The binder, an antibody Fv, covered a patch of helices and adjoining loops on a phage gp6-like head-tail connector protein from Oscillospiraceae. Nothing here was measured: all structures and binding effects were computational predictions.

Target sequence: MAELIDQAIAYARVEEDKEAVRPIFDAAENYIINAIEQKDKAENEKNPIFCLAVEMLFAHWYDNRGAVGETGTLPFGLQSLIAQLTYSTPSAAQEGTEGI

Starting design: VH: EVQLVESGPALVKPTQTLTLTCSFSGFSVSTSGVGISWIRQPPGKALEWLALISLNPDSNYITYSSSLKTRLTISKDTSKSQVVLTMTNMDPVDTATYYCARTVLLLEFLEKVPDLWGRGTLVTVSS VL: QPVLTQPPSASGTPGQRVTISCSGSSSNIGFQTVSWYQQVPGTAPKLLIYGNNKRPSGVPDRFSGSKSATSASLAISGLQSEDEADYYCAANDLNQNFAWVFGGGTKLTVL

Predicted structure:
């Protein structure tokens, strides 16, 4: 499996070396983890909604490197992905328990 | 109506353990991103954040102040609508008003904000 | 020592405009939004501004916030005697696992 950073690089069409953009990727990943309150990296990386949210934020900050954080503006649509993650967050067994 | 009420001892001796309870009501706890923060304020000094716990029953998300994490434990009992903060090895410098505050995730910014605060409880640490 | 730096005091007369500054770093104000709290002496803090410049319901529009780079500003126009309070800026800090950091507070006196 490709690491999430490699997927983010492909998504954003990054031309620099991976390590040059790793700080931007780490910031984007941590930002999403804090918002959804799920620290389990392996479980998060199995969730395609989580992966897309990280990729979108990474691409946004990569494309706007000089303006990162200046306005607090986030990619359009990211709110919807986070809302889905917060109702479907892969915490303990609760997200898959509607069958009981 | 949202309410948050702090309770605990007004006086604690040095080295003792402080236990504070936040009793909350008037808002839903079923969604992720709603939590309780503890913040303290020494007399005449600035606010200091201590800890955050998610109120979502399906979440174990907790964060602590890095400088105090070895002394802090936060827990919840959502069936009783309570959050409990424990702080070990109290010292006179820990004298402060302790607040609990509802903390909400703002989806526009993906940031958490303490939006409503309890009245606070003064804890004095003295022999 | 507070992570965010504010002037310890400010003053004005009724009707004037007063600004309160807040200086931080790239890991807090430079990256995250700024909130402002009003604390009337003897009471709990009250959220005054969030998201850099947004007001909660019930906060008068004479309060406004702004942010540029790693600094933020709270402006109070049409100053009134009830605005006498302590004012704190706050933000999350990415380098501290999104811990909240506060300014040292500014005591506003209305003459």

Numbering is sequential along each chain rather than following an antibody scheme. Binder residues are marked VH or VL, and unmarked residues belong to the target.

In the starting design, which was the first lead, CDR-H3 lay across Y31, N34, A35 and a hydrophobic patch formed by L74, L78 and I82. CDR-H2 met the loop carrying E37 and K39, while VL F31, VL Q32 and VL F98 gathered around Y31.

## Mutant 1: VH Y61R + VH K112L

The complex with VH Y61R + VH K112L was predicted to be far weaker than the starting one. VH Y61, in CDR-H2, had hydrogen-bonded to N34 and packed against E37 and K39. VH K112, in CDR-H3, had bonded to the N34 backbone and formed a salt bridge with E37. The mutant could not be placed reliably. Leucine cannot supply those polar interactions and arginine lacks tyrosine's ring, so either change may have hurt.

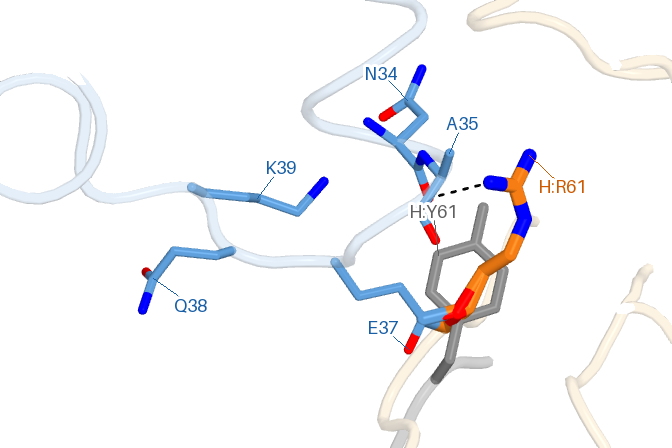
VH Y61R beside target N34, E37 and K39, with the old side chain gray, the new one orange and target residues blue. These views use one predicted model apiece and draw its polar contacts as dashes; only those that persist from model to model count as bonds in the text.

## Mutant 2: VH Y61G

With VH Y61G, affinity was expected to fall. Glycine left no side chain to reach N34 or rest against E37 and K39, and no dependable binding geometry emerged. This single change suggested that the tyrosine helped anchor CDR-H2.

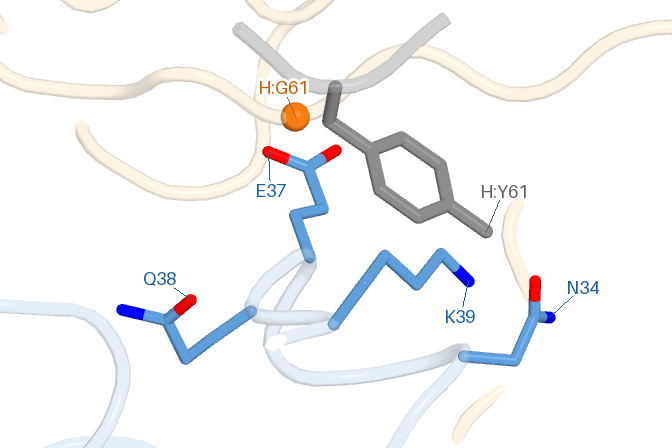
VH Y61G near target N34, E37, Q38 and K39.

## Mutant 3: VH T31S + VH L107P + VH L110Q

VH T31S + VH L107P + VH L110Q came out behind the current lead in predicted binding. VH T31, in CDR-H1, had only grazed Y87. In CDR-H3, VH L107 had rested on Q79, and VH L110 on Y31, L74, L78 and I82. The mutant's placement was uncertain. Proline could have distorted the loop, and glutamine is a poor match for a greasy patch, but the effects could not be separated.

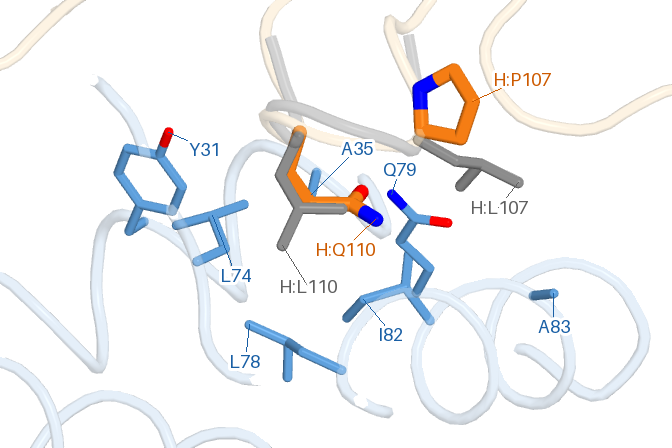
VH L110Q and VH L107P, laid onto the earlier design's pose, with target Y31, L74, L78, Q79 and I82.

## Mutant 4: VH S54N

VH S54N made predicted binding much stronger. The CDR-H2 serine had hydrogen-bonded to E37; asparagine kept a hydrogen bond and also packed against that glutamate. Its longer amide side chain plausibly fitted the carboxylate better, although the binder shifted too, so the gain may not have been purely local. This mutant became the current lead.

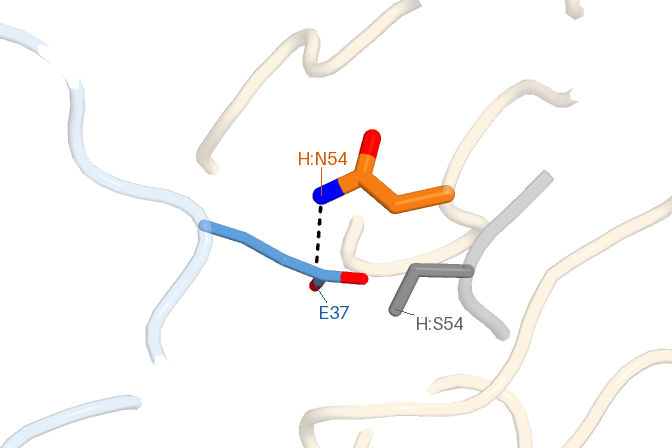
VH S54N beside target E37.

## Mutant 5: VH I36V + VL S57Y

With VH I36V + VL S57Y in place, the binder was predicted to hold the target better. VH position 36, in CDR-H1, had no persistent target contact before or after. In CDR-L2, VL S57 had brushed I100, and the tyrosine brushed G99 instead. These faint contacts did not explain the gain. The binder did reposition, bringing VH L106 onto I100 and VH L107 onto Q79 and I82, which suggested an indirect benefit. Both substitutions were carried forward.

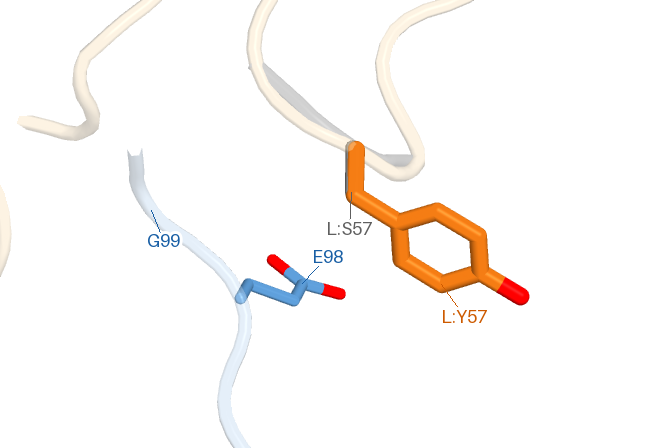
VL S57Y near target E98 and G99.

## Mutant 6: VH S59N + VH L107W + VH E111R

The complex with VH S59N + VH L107W + VH E111R was modelled as about as tight as the current lead's. VH N59, in CDR-H2, reached the E37 backbone where serine had made no steady contact. VH W107 exchanged leucine's packing on Q79 and I82 for a broader footprint over I82, A83, S88 and P90. VH R111 packed on Y31, which the glutamate had only skimmed, and hydrogen-bonded to its backbone and to N34.

Meanwhile, VH L105 lost A35, and VH L110 left Y31 and A35 while gaining Q79. Gains and losses may have cancelled, and none of the substitutions was kept.

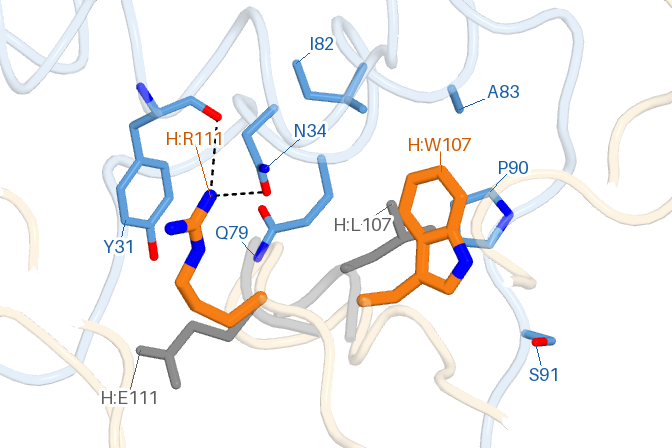
VH L107W and VH E111R with target Y31, N34, Q79, I82, A83 and P90.

## Mutant 7: VH L107W + VL Q32M + VL N92Q

With VH L107W + VL Q32M + VL N92Q, affinity was expected to rise. The tryptophan again spread over I82, A83, S88 and P90, and its backbone now hydrogen-bonded to Q79. In CDR-L1, VL M32 kept glutamine's packing on Y31 but gave up its hydrogen bond. In CDR-L3, VL Q92 just reached N34, where asparagine had made no lasting contact.

Elsewhere, VH E111 packed on Y31 and the VH I62 backbone bonded to K39, while VH L105 and VH L110 lost the same contacts as in mutant 6. A broad indole suits a largely nonpolar surface, but that mutant had carried it without a net gain, so it could not take sole credit. All three substitutions entered the current lead.

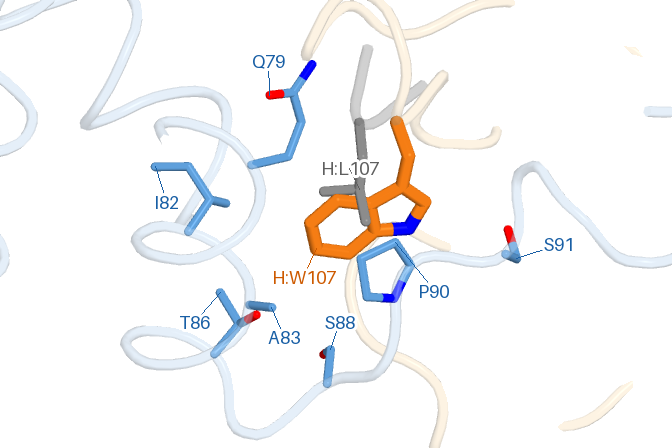
VH L107W among target Q79, I82, A83, S88 and P90.

## Mutant 8: VH S59N

VH S59N alone came out level with the current lead in predicted binding. Unlike the serine, asparagine again hydrogen-bonded to the E37 backbone. The bond may have done little more than replace one to water, and the serine stayed.

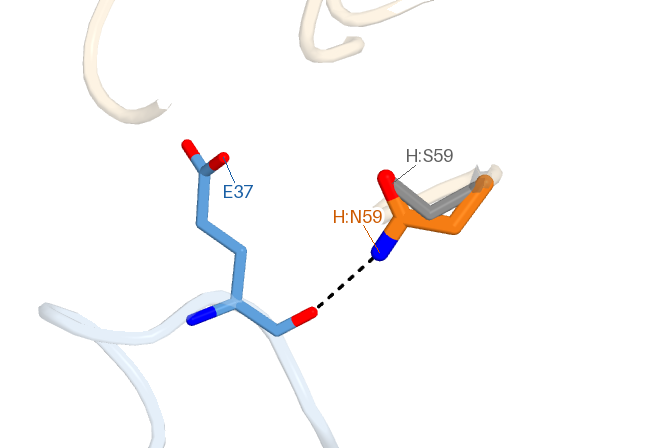
VH S59N beside target E37.

## Mutant 9: VH S32T + VH L110N

VH S32T + VH L110N made predicted binding much weaker. In CDR-H1, threonine packed on T86, whereas VH S32 had lightly touched E37, T86 and S88. VH L110 had covered L74, L78, Q79 and I82, but asparagine packed only on Y31 and I82. The binder shifted: VH W107 lost S88 and P90, and VH R102 lost its bond to the E98 backbone. New contacts with Q94 and I100 evidently did not compensate.

As in mutant 3, a polar amide had replaced a leucine facing hydrophobic residues. That was a likely cause, though neither mutant isolated it.

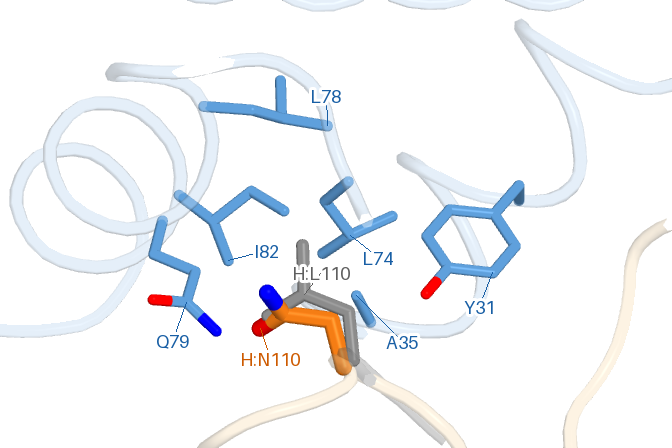
VH L110N with target Y31, L74, L78, Q79 and I82.

## Mutant 10: VH S59N + VL N95S

With VH S59N + VL N95S in place, the binder was predicted to hold the target about equally well. VH N59 once more added its bond to the E37 backbone, and VL position 95, in CDR-L3, made no stable contact as either residue. The result echoed mutant 8, and the pair was not retained.

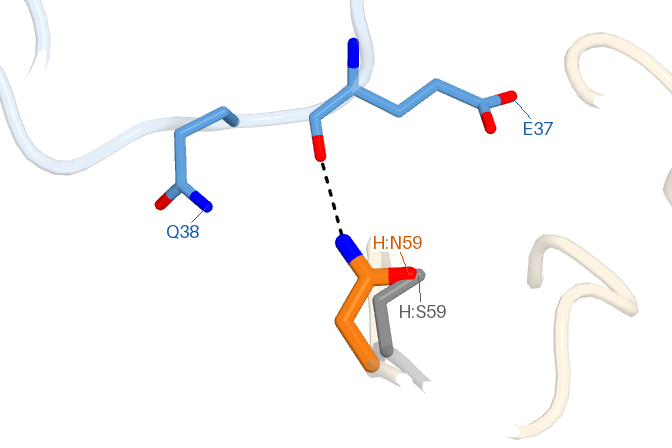
VH S59N near target E37 and Q38.

## Mutant 11: VL N95S

The complex with VL N95S alone was computed to be about as tight as the current lead's. Neither small polar side chain engaged the target, which fitted the lack of effect. The asparagine remained.

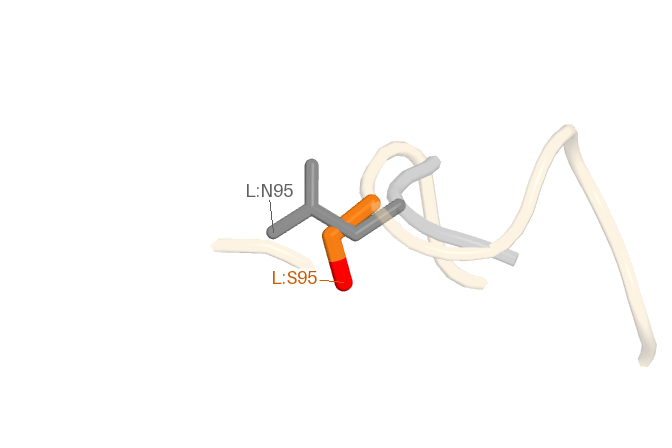
VL N95S, with no target residue close enough to be drawn.

## Mutant 12: VH L106E

With VH L106E, affinity was expected to stay roughly unchanged. The CDR-H3 leucine had packed on I100, while glutamate found no steady partner. Hydrogen bonds from VH W107 to Q79 and VH D115 to I100 also disappeared, as did VH L116's packing on G99. However, VH F109 gained G72 and VL P56 picked up I100. The target's C-terminal tail seemed able to accept alternative partners. The substitution was not adopted.

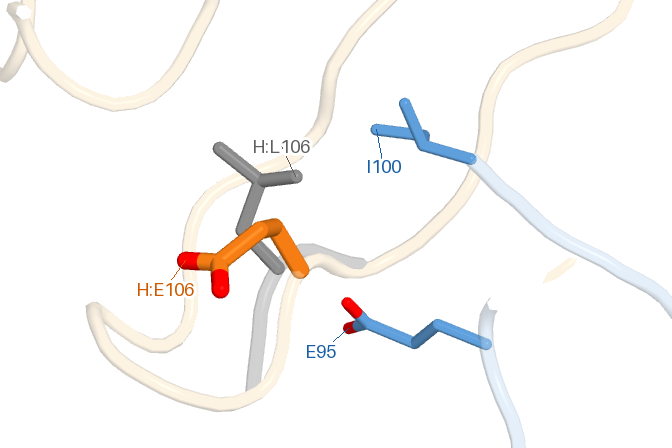
VH L106E near target E95 and I100.

## Mutant 13: VH T103S

VH T103S came out behind the current lead in predicted binding. Neither residue at this position near the base of CDR-H3 made steady target contact. Yet VH E111 lost its hydrogen bond and packing with Y31, and VH K112 lost its packing on N34, while new contacts appeared at G96 and I100. Threonine's branched side chain may have helped hold the loop in shape, and it was kept.

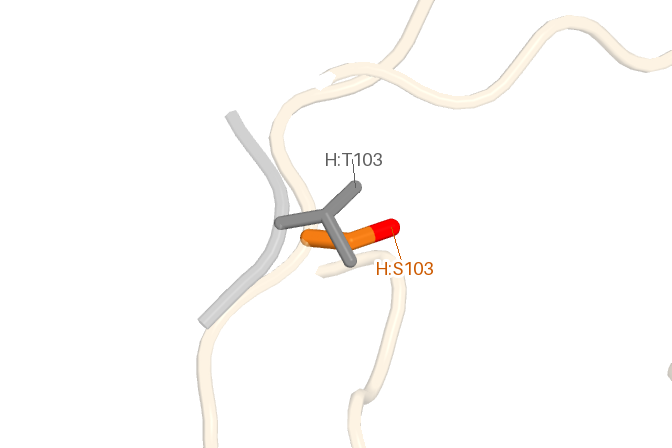
VH T103S, with no target residue near enough to be shown.

## Mutant 14: VH E111R + VL W100T

VH E111R + VL W100T made predicted binding far weaker. VH E111 had hydrogen-bonded to Y31 and packed against it, while VL W100, in CDR-L3, had no regular target contact. No trustworthy arrangement was found for the mutant. Arginine had been accommodated in mutant 6, so losing a bulky tryptophan that may support the binding loops was a plausible cause. The backgrounds differed, however, and the charge reversal could not be ruled out.

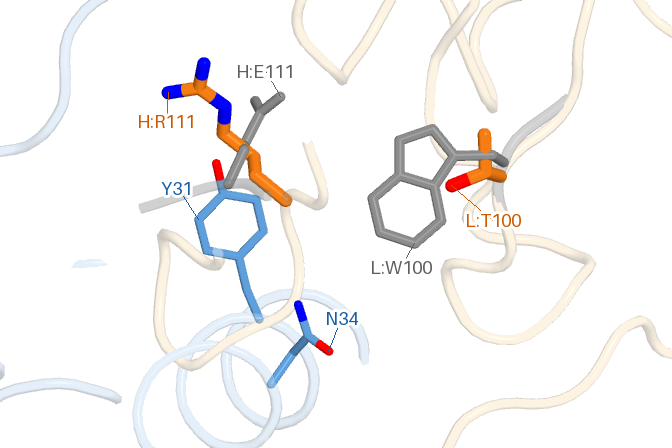
VH E111R and VL W100T, laid onto the earlier design's pose, with target Y31 and N34.

## Mutant 15: VH F109Y

With VH F109Y in place, the binder was predicted to bind about the same. Both CDR-H3 residues hydrogen-bonded to Y31 through their backbone, an interaction that an added ring hydroxyl would not be expected to change. Phenylalanine stayed.

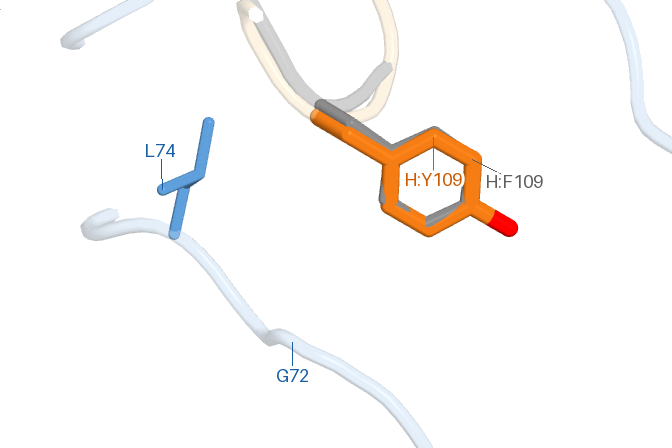
VH F109Y near target G72 and L74.

## Mutant 16: VH Y61V

The complex with VH Y61V was predicted to be far weaker than the current lead's. Valine still packed on E37 and K39 but lost tyrosine's hydrogen bond and packing with N34. VH K112 also stopped packing on N34 and E37. A new bond from the VH G33 backbone to E37 and renewed packing of VH L110 on Y31 did not make up for this. Together with mutants 1 and 2, the result suggested that this site needed tyrosine's combination of ring, reach and hydroxyl.

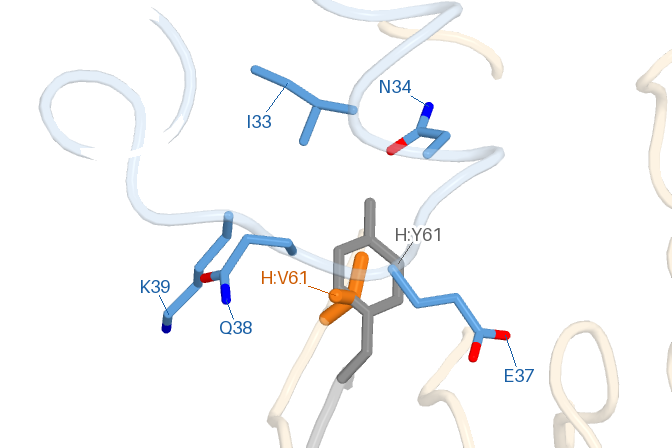
VH Y61V among target I33, N34, E37, Q38 and K39.

## The final design

The best design overall was mutant 7, carrying VH S54N + VH I36V + VH L107W + VL S57Y + VL Q32M + VL N92Q. It was predicted to bind far better than the start, with a confidently modelled interface.

Final sequence: VH: EVQLVESGPALVKPTQTLTLTCSFSGFSVSTSGVGVSWIRQPPGKALEWLALINLNPDSNYITYSSSLKTRLTISKDTSKSQVVLTMTNMDPVDTATYYCARTVLLWEFLEKVPDLWGRGTLVTVSS VL: QPVLTQPPSASGTPGQRVTISCSGSSSNIGFMTVSWYQQVPGTAPKLLIYGNNKRPYGVPDRFSGSKSATSASLAISGLQSEDEADYYCAAQDLNQNFAWVFGGGTKLTVL

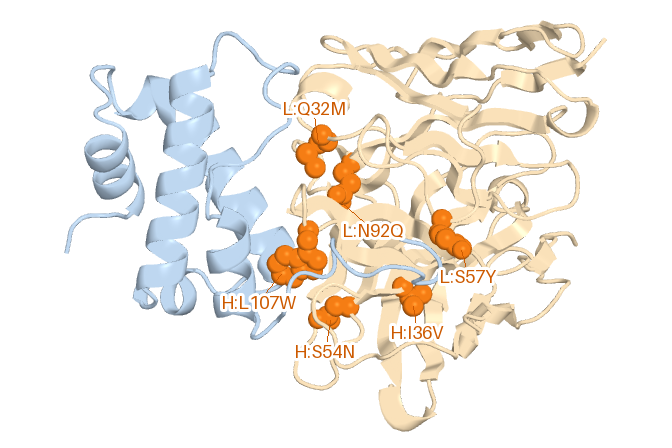
The whole final complex, with the target pale blue, the binder pale orange and side chains that differ from the start as orange spheres.

## What the predictions favored

Around N34, E37 and K39, the predictions favored side chains that both hydrogen-bond and pack: asparagine at VH 54, tyrosine at VH 61 and lysine at VH 112, which paired with E37. The first two were supported by single substitutions, while the lysine was changed only in combination.

On the nonpolar patch, they favored leucine at VH 110 against L74, L78 and I82. The best design also placed tryptophan at VH 107 across I82, A83, S88 and P90, and surrounded Y31 with VH E111, VL M32 and VL F98, although their individual contributions were unresolved.

The changes to avoid were replacing VH Y61, trimming VH T103 and, on evidence from combined substitutions only, putting polar amides at VH 110 or shrinking VL W100. Neither an extra hydrogen bond from VH 59 nor the changes at VH 106, VH 109 and VL 95 moved predicted affinity appreciably. The predictions favored preserving the grip on Y31, N34 and E37 over trading it for more contact with the target's tail.